Interviewer: The target is an acyl carrier protein from Streptomyces, and its partner is a 71-residue minibinder.

Target: MTDQPLVARLEALLRDHFEIAPEAVRPEATFRELEIDSLAMAEILAILEDEDGISLPPTLPGLGGDTTLADGFRIIAEAAAQPQGETAGAAR

Starting binder: SPPARARATREWLVDQATESLKAHGEGKLDEAYDELEATIIRDKGVSPKDASLMIKIVRTHMTHQLAAANQ

Structure prediction before any mutation:
Amino acid sequence: MTDQPLVARLEALLRDHFEIAPEAVRPEATFRELEIDSLAMAEILAILEDEDGISLPPTLPGLGGDTTLADGFRIIAEAAAQPQGETAGAAR
Amino acid sequence: SPPARARATREWLVDQATESLKAHGEGKLDEAYDELEATIIRDKGVSPKDASLMIKIVRTHMTHQLAAANQ
Repeated sequence: MTDQPLVARLEALLRDHFEIAPEAVRPEATFRELEIDSLAMAEILAILEDEDGISLPPTLPGLGGDTTLADGFRIIAEAAAQPQGETAGAAR
Repeated sequence: SPPARARATREWLVDQATESLKAHGEGKLDEAYDELEATIIRDKGVSPKDASLMIKIVRTHMTHQLAAANQ
């Protein structure tokens, strides 16, 4: 199940943390078009785990620069919805 | 500017962690991250709060890169 609050959180990160204009945050835009590289993506994921308490697997297949925002948000939301193999005690 | 400097510092940290992984494997990365955190605070003018977040970001990136390489 896709979690609407997580998508809103991701959009807020792009807008506020990465200072991307709201009109550029479109479902068909790619992360590369928004200049979000693999390190910036790792930053997004680390923030979600550290600040929002979301547990994510070590890899997210299909998440890359050519991924659209729609697909990327869905990939992250689906991964966050699955049972995690590691516990919150490892998150620091 | 501070944003560009922070991005350059994170890229440098990835390079250093990659070299440590090549030389020593994952068992030494915890020590490398501690030393790198201290270095960017002391030598690059990064606040302790920002350094802690930067190290978390780099660890996440390295974990993702290692998992992808094993695919």

Where do they meet?

Designer: Mainly along a target helix, where Leu39, Ala42, Leu45 and Ala46 form a nonpolar strip bordered by acidic Asp37, Glu43 and Asp50. The binder's first and third helices face it. All structures and binding outcomes here are computed predictions, not laboratory measurements.

Interviewer: If the binder took glutamate 11 to arginine and isoleucine 57 to arginine, would predicted binding suffer?

Designer: Yes, it would, so the start remains the incumbent, our best so far. Binder Glu11 sits near the like-charged target Asp37, while Ile57 rests against target Ala42, Glu43 and Ala46. The candidate has no reliable placement, so losing that packing may outweigh any relief of repulsion.

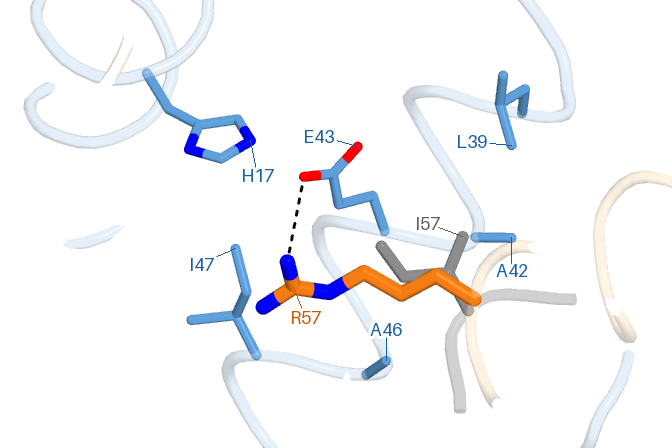
Isoleucine 57 to arginine, old side chain gray and new orange, with target residues including Ala42, Glu43 and Ala46 in blue. The close-ups each come from a single predicted structure, whose polar contacts are dashed; some don't hold up in repeat predictions, and the text doesn't count them.

Interviewer: With arginine 10 to methionine, serine 20 to histidine and histidine 64 to glutamine, is the modelled binder less sticky?

Designer: No, it is predicted to be far stickier, and becomes the incumbent. Binder position 10 gives up a salt bridge to target Glu43, His20 makes no lasting contact, and Gln64 only grazes the surface around target Thr59. Binder Arg7 newly settles against target Leu39, which may help, but no single mutation can be credited.

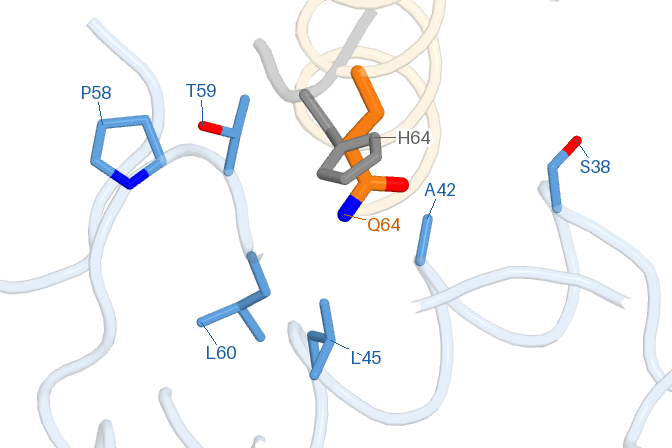
Histidine 64 to glutamine, with target Leu45, Pro58 and Thr59.

Interviewer: If it carried arginine 7 to leucine, methionine 10 to glutamine and glutamate 11 to methionine, would predicted binding strengthen?

Designer: No, it is expected to weaken greatly, and the incumbent stays. Binder Arg7 pairs with target Asp37 and leans on Leu39; leucine loses the charge and hardly reaches Leu39. That seems the likeliest cost, since the other two positions have little contact to lose.

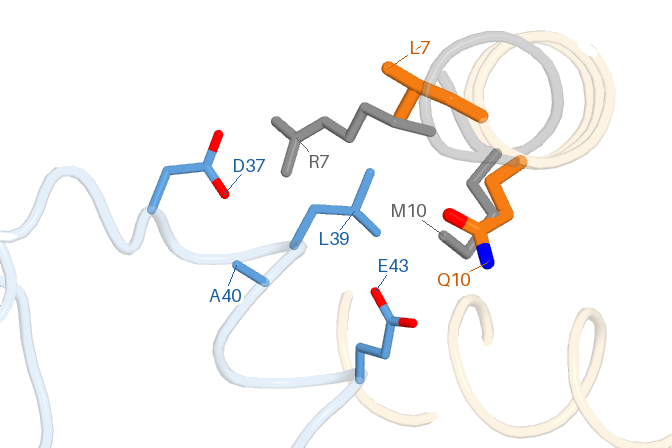
Arginine 7 to leucine and methionine 10 to glutamine, with target Asp37, Leu39 and Glu43.

Interviewer: True or false: lysine 28 to alanine is predicted to bind less tightly than the incumbent.

Designer: False; computed binding is tighter, and the mutation is kept. This position, on the binder's second helix, has no consistent target contact before or after, so the contacts don't explain the gain.

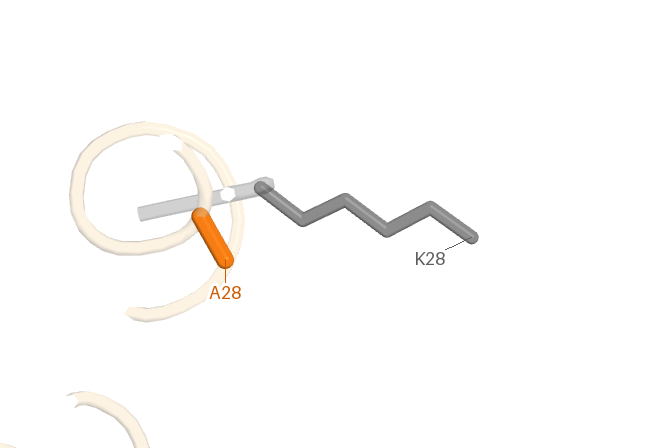
Lysine 28 to alanine, with no target residue near enough to draw.

Interviewer: Do arginine 7 to glutamate and glutamate 11 to aspartate give the target a stronger predicted partner?

Designer: No, a much weaker one by prediction, so both are dropped. Binder position 7 loses target Asp37 and Leu39, and its new negative charge plausibly repels Asp37. Binder Asp11 only skims Leu39; Met10 gains packing there, while Leu53 leaves target Asp50.

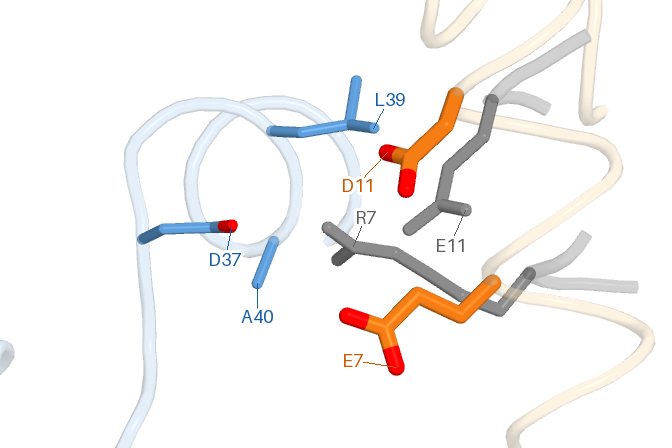
Arginine 7 to glutamate and glutamate 11 to aspartate, with target Asp37 and Leu39.

Interviewer: Would you expect arginine 7 to methionine, isoleucine 57 to histidine and alanine 67 to serine to loosen the hold?

Designer: Yes, the modelled hold loosens sharply, and the incumbent stands. No dependable arrangement emerges. Removing both the binder's Arg7 salt bridge and its Ile57 packing probably matters more than altering Ala67, which merely brushes target Thr59.

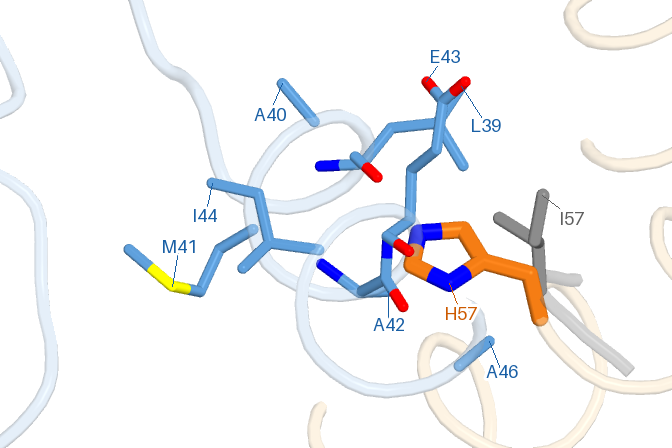
Isoleucine 57 to histidine, laid onto the earlier design's pose, with target Ala42, Glu43 and Ala46.

Interviewer: With isoleucine 57 to threonine and histidine 61 to phenylalanine, would predicted binding suffer?

Designer: No, it is expected to hold about steady, leaving the incumbent in place. Binder Thr57 keeps target Ala42 and Glu43 but loses Ala46, and binder Leu53 loses target Asp50. Phe61 covers target Ser38 and Leu39 as histidine does. Similar shapes may explain the tolerance: a branched residue replaces a branched one, and a ring replaces a ring.

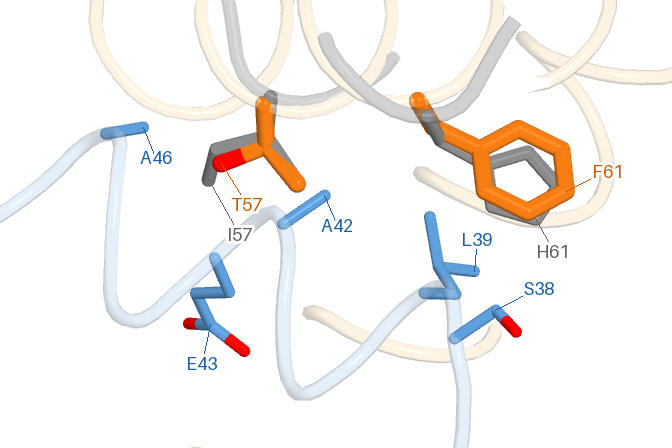
Isoleucine 57 to threonine and histidine 61 to phenylalanine, with target Ser38, Leu39 and Ala42.

Interviewer: With proline 3 to arginine and threonine 60 to isoleucine, is the modelled binder less sticky?

Designer: No, it is predicted to be stickier, and this candidate takes over. Binder Arg3 adds a salt bridge to target Glu19 and a hydrogen bond to the backbone of target His17. Ile60 extends threonine's contact with target Ala42 to Leu45 and Ala46, a good match for a larger nonpolar side chain. Binder Lys56 also gains target Ala46, and His61 hydrogen-bonds to target Ser38. Either mutation, or both, could be responsible.

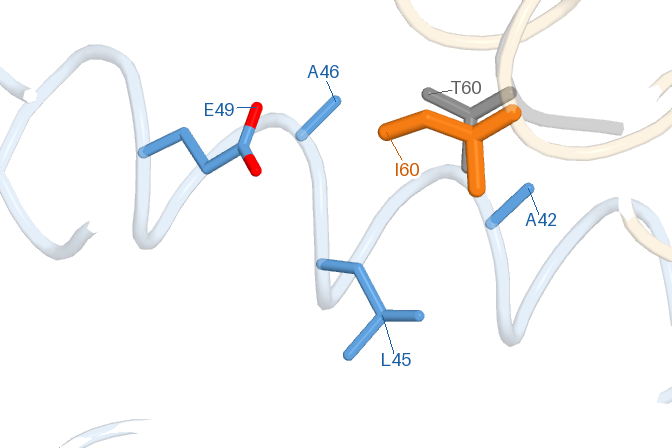
Threonine 60 to isoleucine, with target Ala42, Leu45 and Ala46.

Interviewer: Would valine 14 to leucine, isoleucine 57 to tyrosine and glutamine 65 to asparagine strengthen predicted binding?

Designer: No, computed binding weakens greatly, and none is kept. The candidate finds no convincing fit. Binder Val14 and Gln65 have only marginal contacts, so I suspect tyrosine is too bulky for Ile57's place against the target helix.

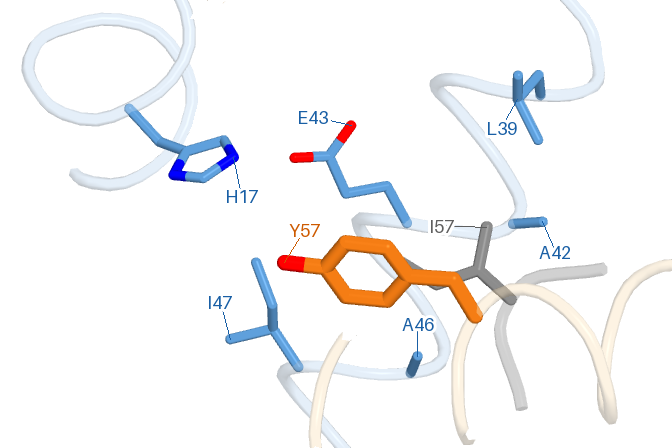
Isoleucine 57 to tyrosine, with target Ala42, Glu43 and Ala46.

Interviewer: True or false: leucine 53 to alanine with isoleucine 60 to leucine is predicted to bind less tightly.

Designer: True, far less tightly in the prediction, so the incumbent remains. Binder Ala53 lacks leucine's reach to target Ala46 and Asp50, and Leu60 trades target Ala46 for Pro58. Binder Lys56 and Ile57 lose Ala46 too, suggesting that covering this small residue matters.

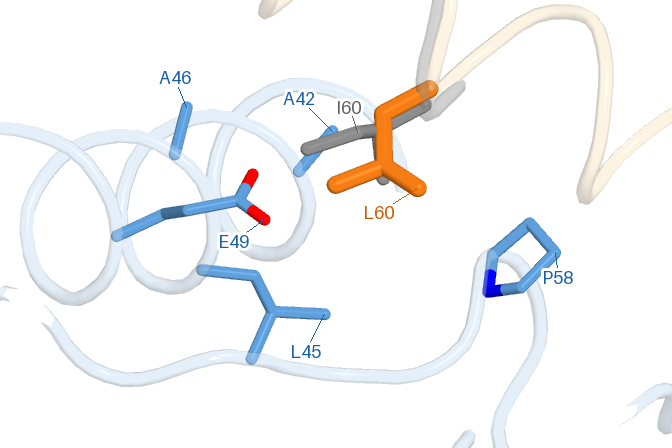
Isoleucine 60 to leucine, with target Leu45, Ala46 and Pro58.

Interviewer: Does leucine 53 to methionine make a stronger predicted partner?

Designer: No, a roughly equivalent one as modelled, so leucine stays. Methionine, also long and nonpolar, still lies against target Ala46 and Asp50, which may suffice even though binder Ile57 slips off Ala46.

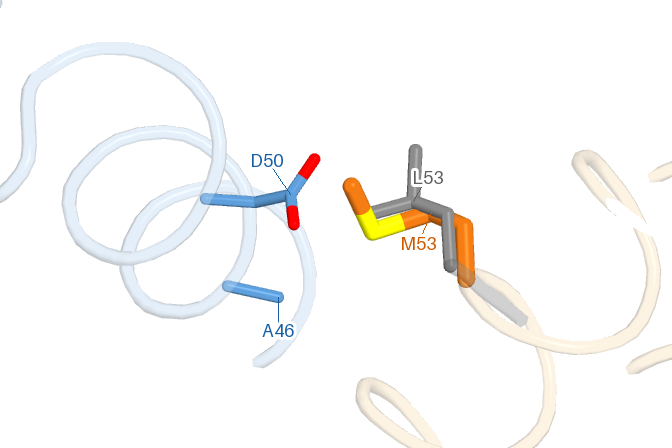
Leucine 53 to methionine, with target Ala46 and Asp50.

Interviewer: Would you expect arginine 7 to lysine to loosen the hold?

Designer: Yes, the predicted hold loosens, so arginine stays. Lysine keeps the charge but sustains neither the salt bridge to target Asp37 nor the contact with Leu39, which binder Met10 picks up. This lone mutation suggests that arginine's reach and broad, flat tip matter beyond charge.

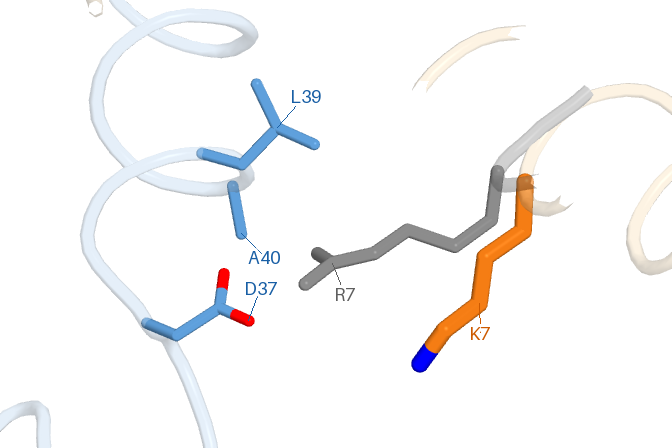
Arginine 7 to lysine, with target Asp37 and Leu39.

Interviewer: If isoleucine 57 to histidine and glutamine 64 to threonine were made, would predicted binding suffer?

Designer: Yes, it is expected to suffer badly, and both are discarded. The binder's placement becomes uncertain. Its Gln64 has only glancing contacts, so the likelier cause is a polar ring replacing Ile57 against the target's alanines.

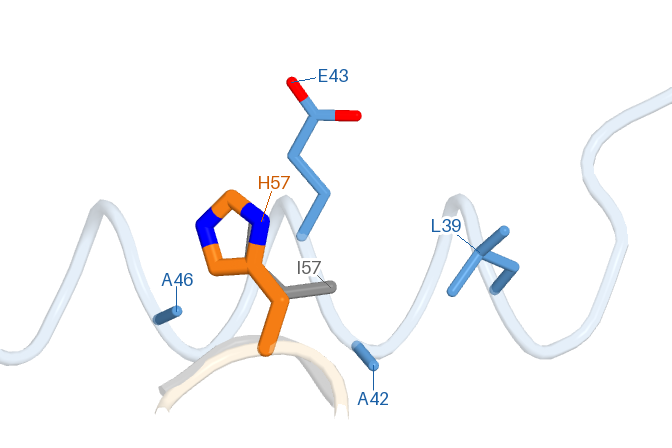
Isoleucine 57 to histidine, with target Ala42, Glu43 and Ala46.

Interviewer: With arginine 7 to valine, isoleucine 57 to methionine and histidine 61 to leucine, is the modelled binder less sticky?

Designer: Yes, much less sticky by prediction; the incumbent stands. All three still nestle against the target, but Val7 cannot pair with target Asp37, Met57 shifts from target Ala46 to Leu39, and Leu61 cannot hydrogen-bond to target Ser38. Neighbouring contacts rearrange, apparently without repaying those losses.

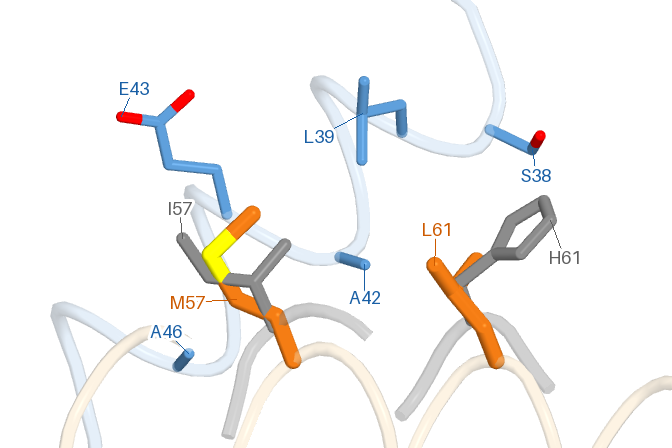
Isoleucine 57 to methionine and histidine 61 to leucine, with target Ser38, Leu39 and Ala46.

Interviewer: If the binder carried leucine 53 to alanine and isoleucine 57 to phenylalanine, would predicted binding strengthen?

Designer: No, modelled binding falls steeply, so neither is adopted. No trustworthy complex forms. Both original residues cover target Ala46, and shrinking one while enlarging the other probably spoils that fit.

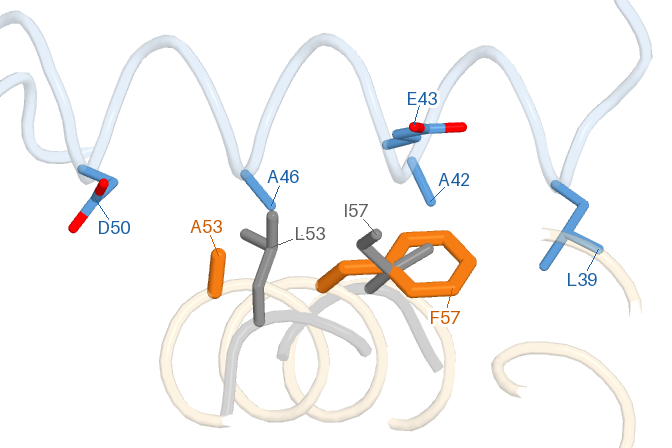
Isoleucine 57 to phenylalanine and leucine 53 to alanine, with target Ala42, Ala46 and Asp50.

Interviewer: True or false: glutamate 11 to glycine, lysine 56 to histidine and histidine 61 to arginine give looser predicted binding.

Designer: True, far looser as computed, and the incumbent holds. The candidate cannot be placed with confidence. It replaces binder Lys56, which pairs with target Asp50, and His61, which hydrogen-bonds to target Ser38. Glycine may also destabilize the first helix, but these effects can't be separated.

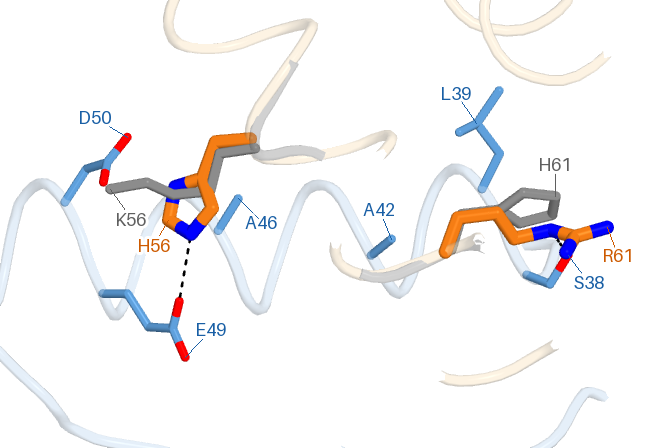
Histidine 61 to arginine and lysine 56 to histidine, with target Ser38, Leu39 and Asp50.

Interviewer: Which design comes out best overall?

Designer: The one carrying proline 3 to arginine, arginine 10 to methionine, serine 20 to histidine, lysine 28 to alanine, threonine 60 to isoleucine and histidine 64 to glutamine. It is predicted to bind far better than the start, with a confidently modelled interface.

Its sequence: SPRARARATMEWLVDQATEHLKAHGEGALDEAYDELEATIIRDKGVSPKDASLMIKIVRIHMTQQLAAANQ

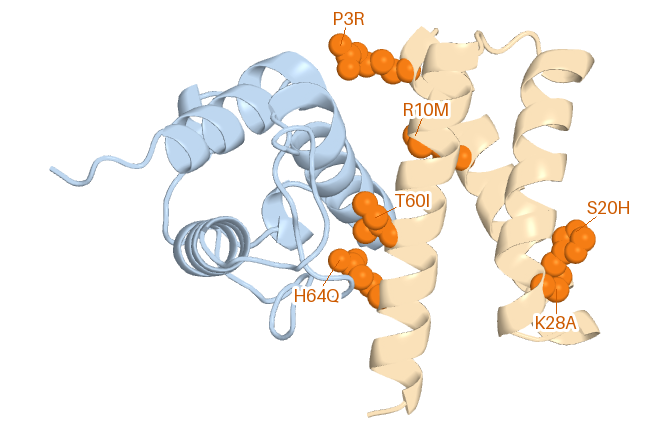
The final complex, target pale blue and binder pale orange, with side chains that differ from the start as orange spheres.

Interviewer: What does this target want from a binder?

Designer: The predictions favor nonpolar side chains on the binder's third helix, covering target Ala42, Leu45 and Ala46: leucine or methionine at 53, and isoleucine at 57 and 60. Binder His61 meets target Ser38 and Leu39, though phenylalanine there is tolerated together with threonine at 57. Binder Thr63 and Ala67 rest on the target loop at Pro58 and Thr59.

Around that core, they favor positive residues that reach the target's acids: binder Arg3 to Glu19, Arg7 to Asp37 and Lys56 to Asp50. They disfavor replacing Arg7, even with lysine. They also argue against rings or long side chains at 57 and alanine at 53, although those appear only alongside other mutations.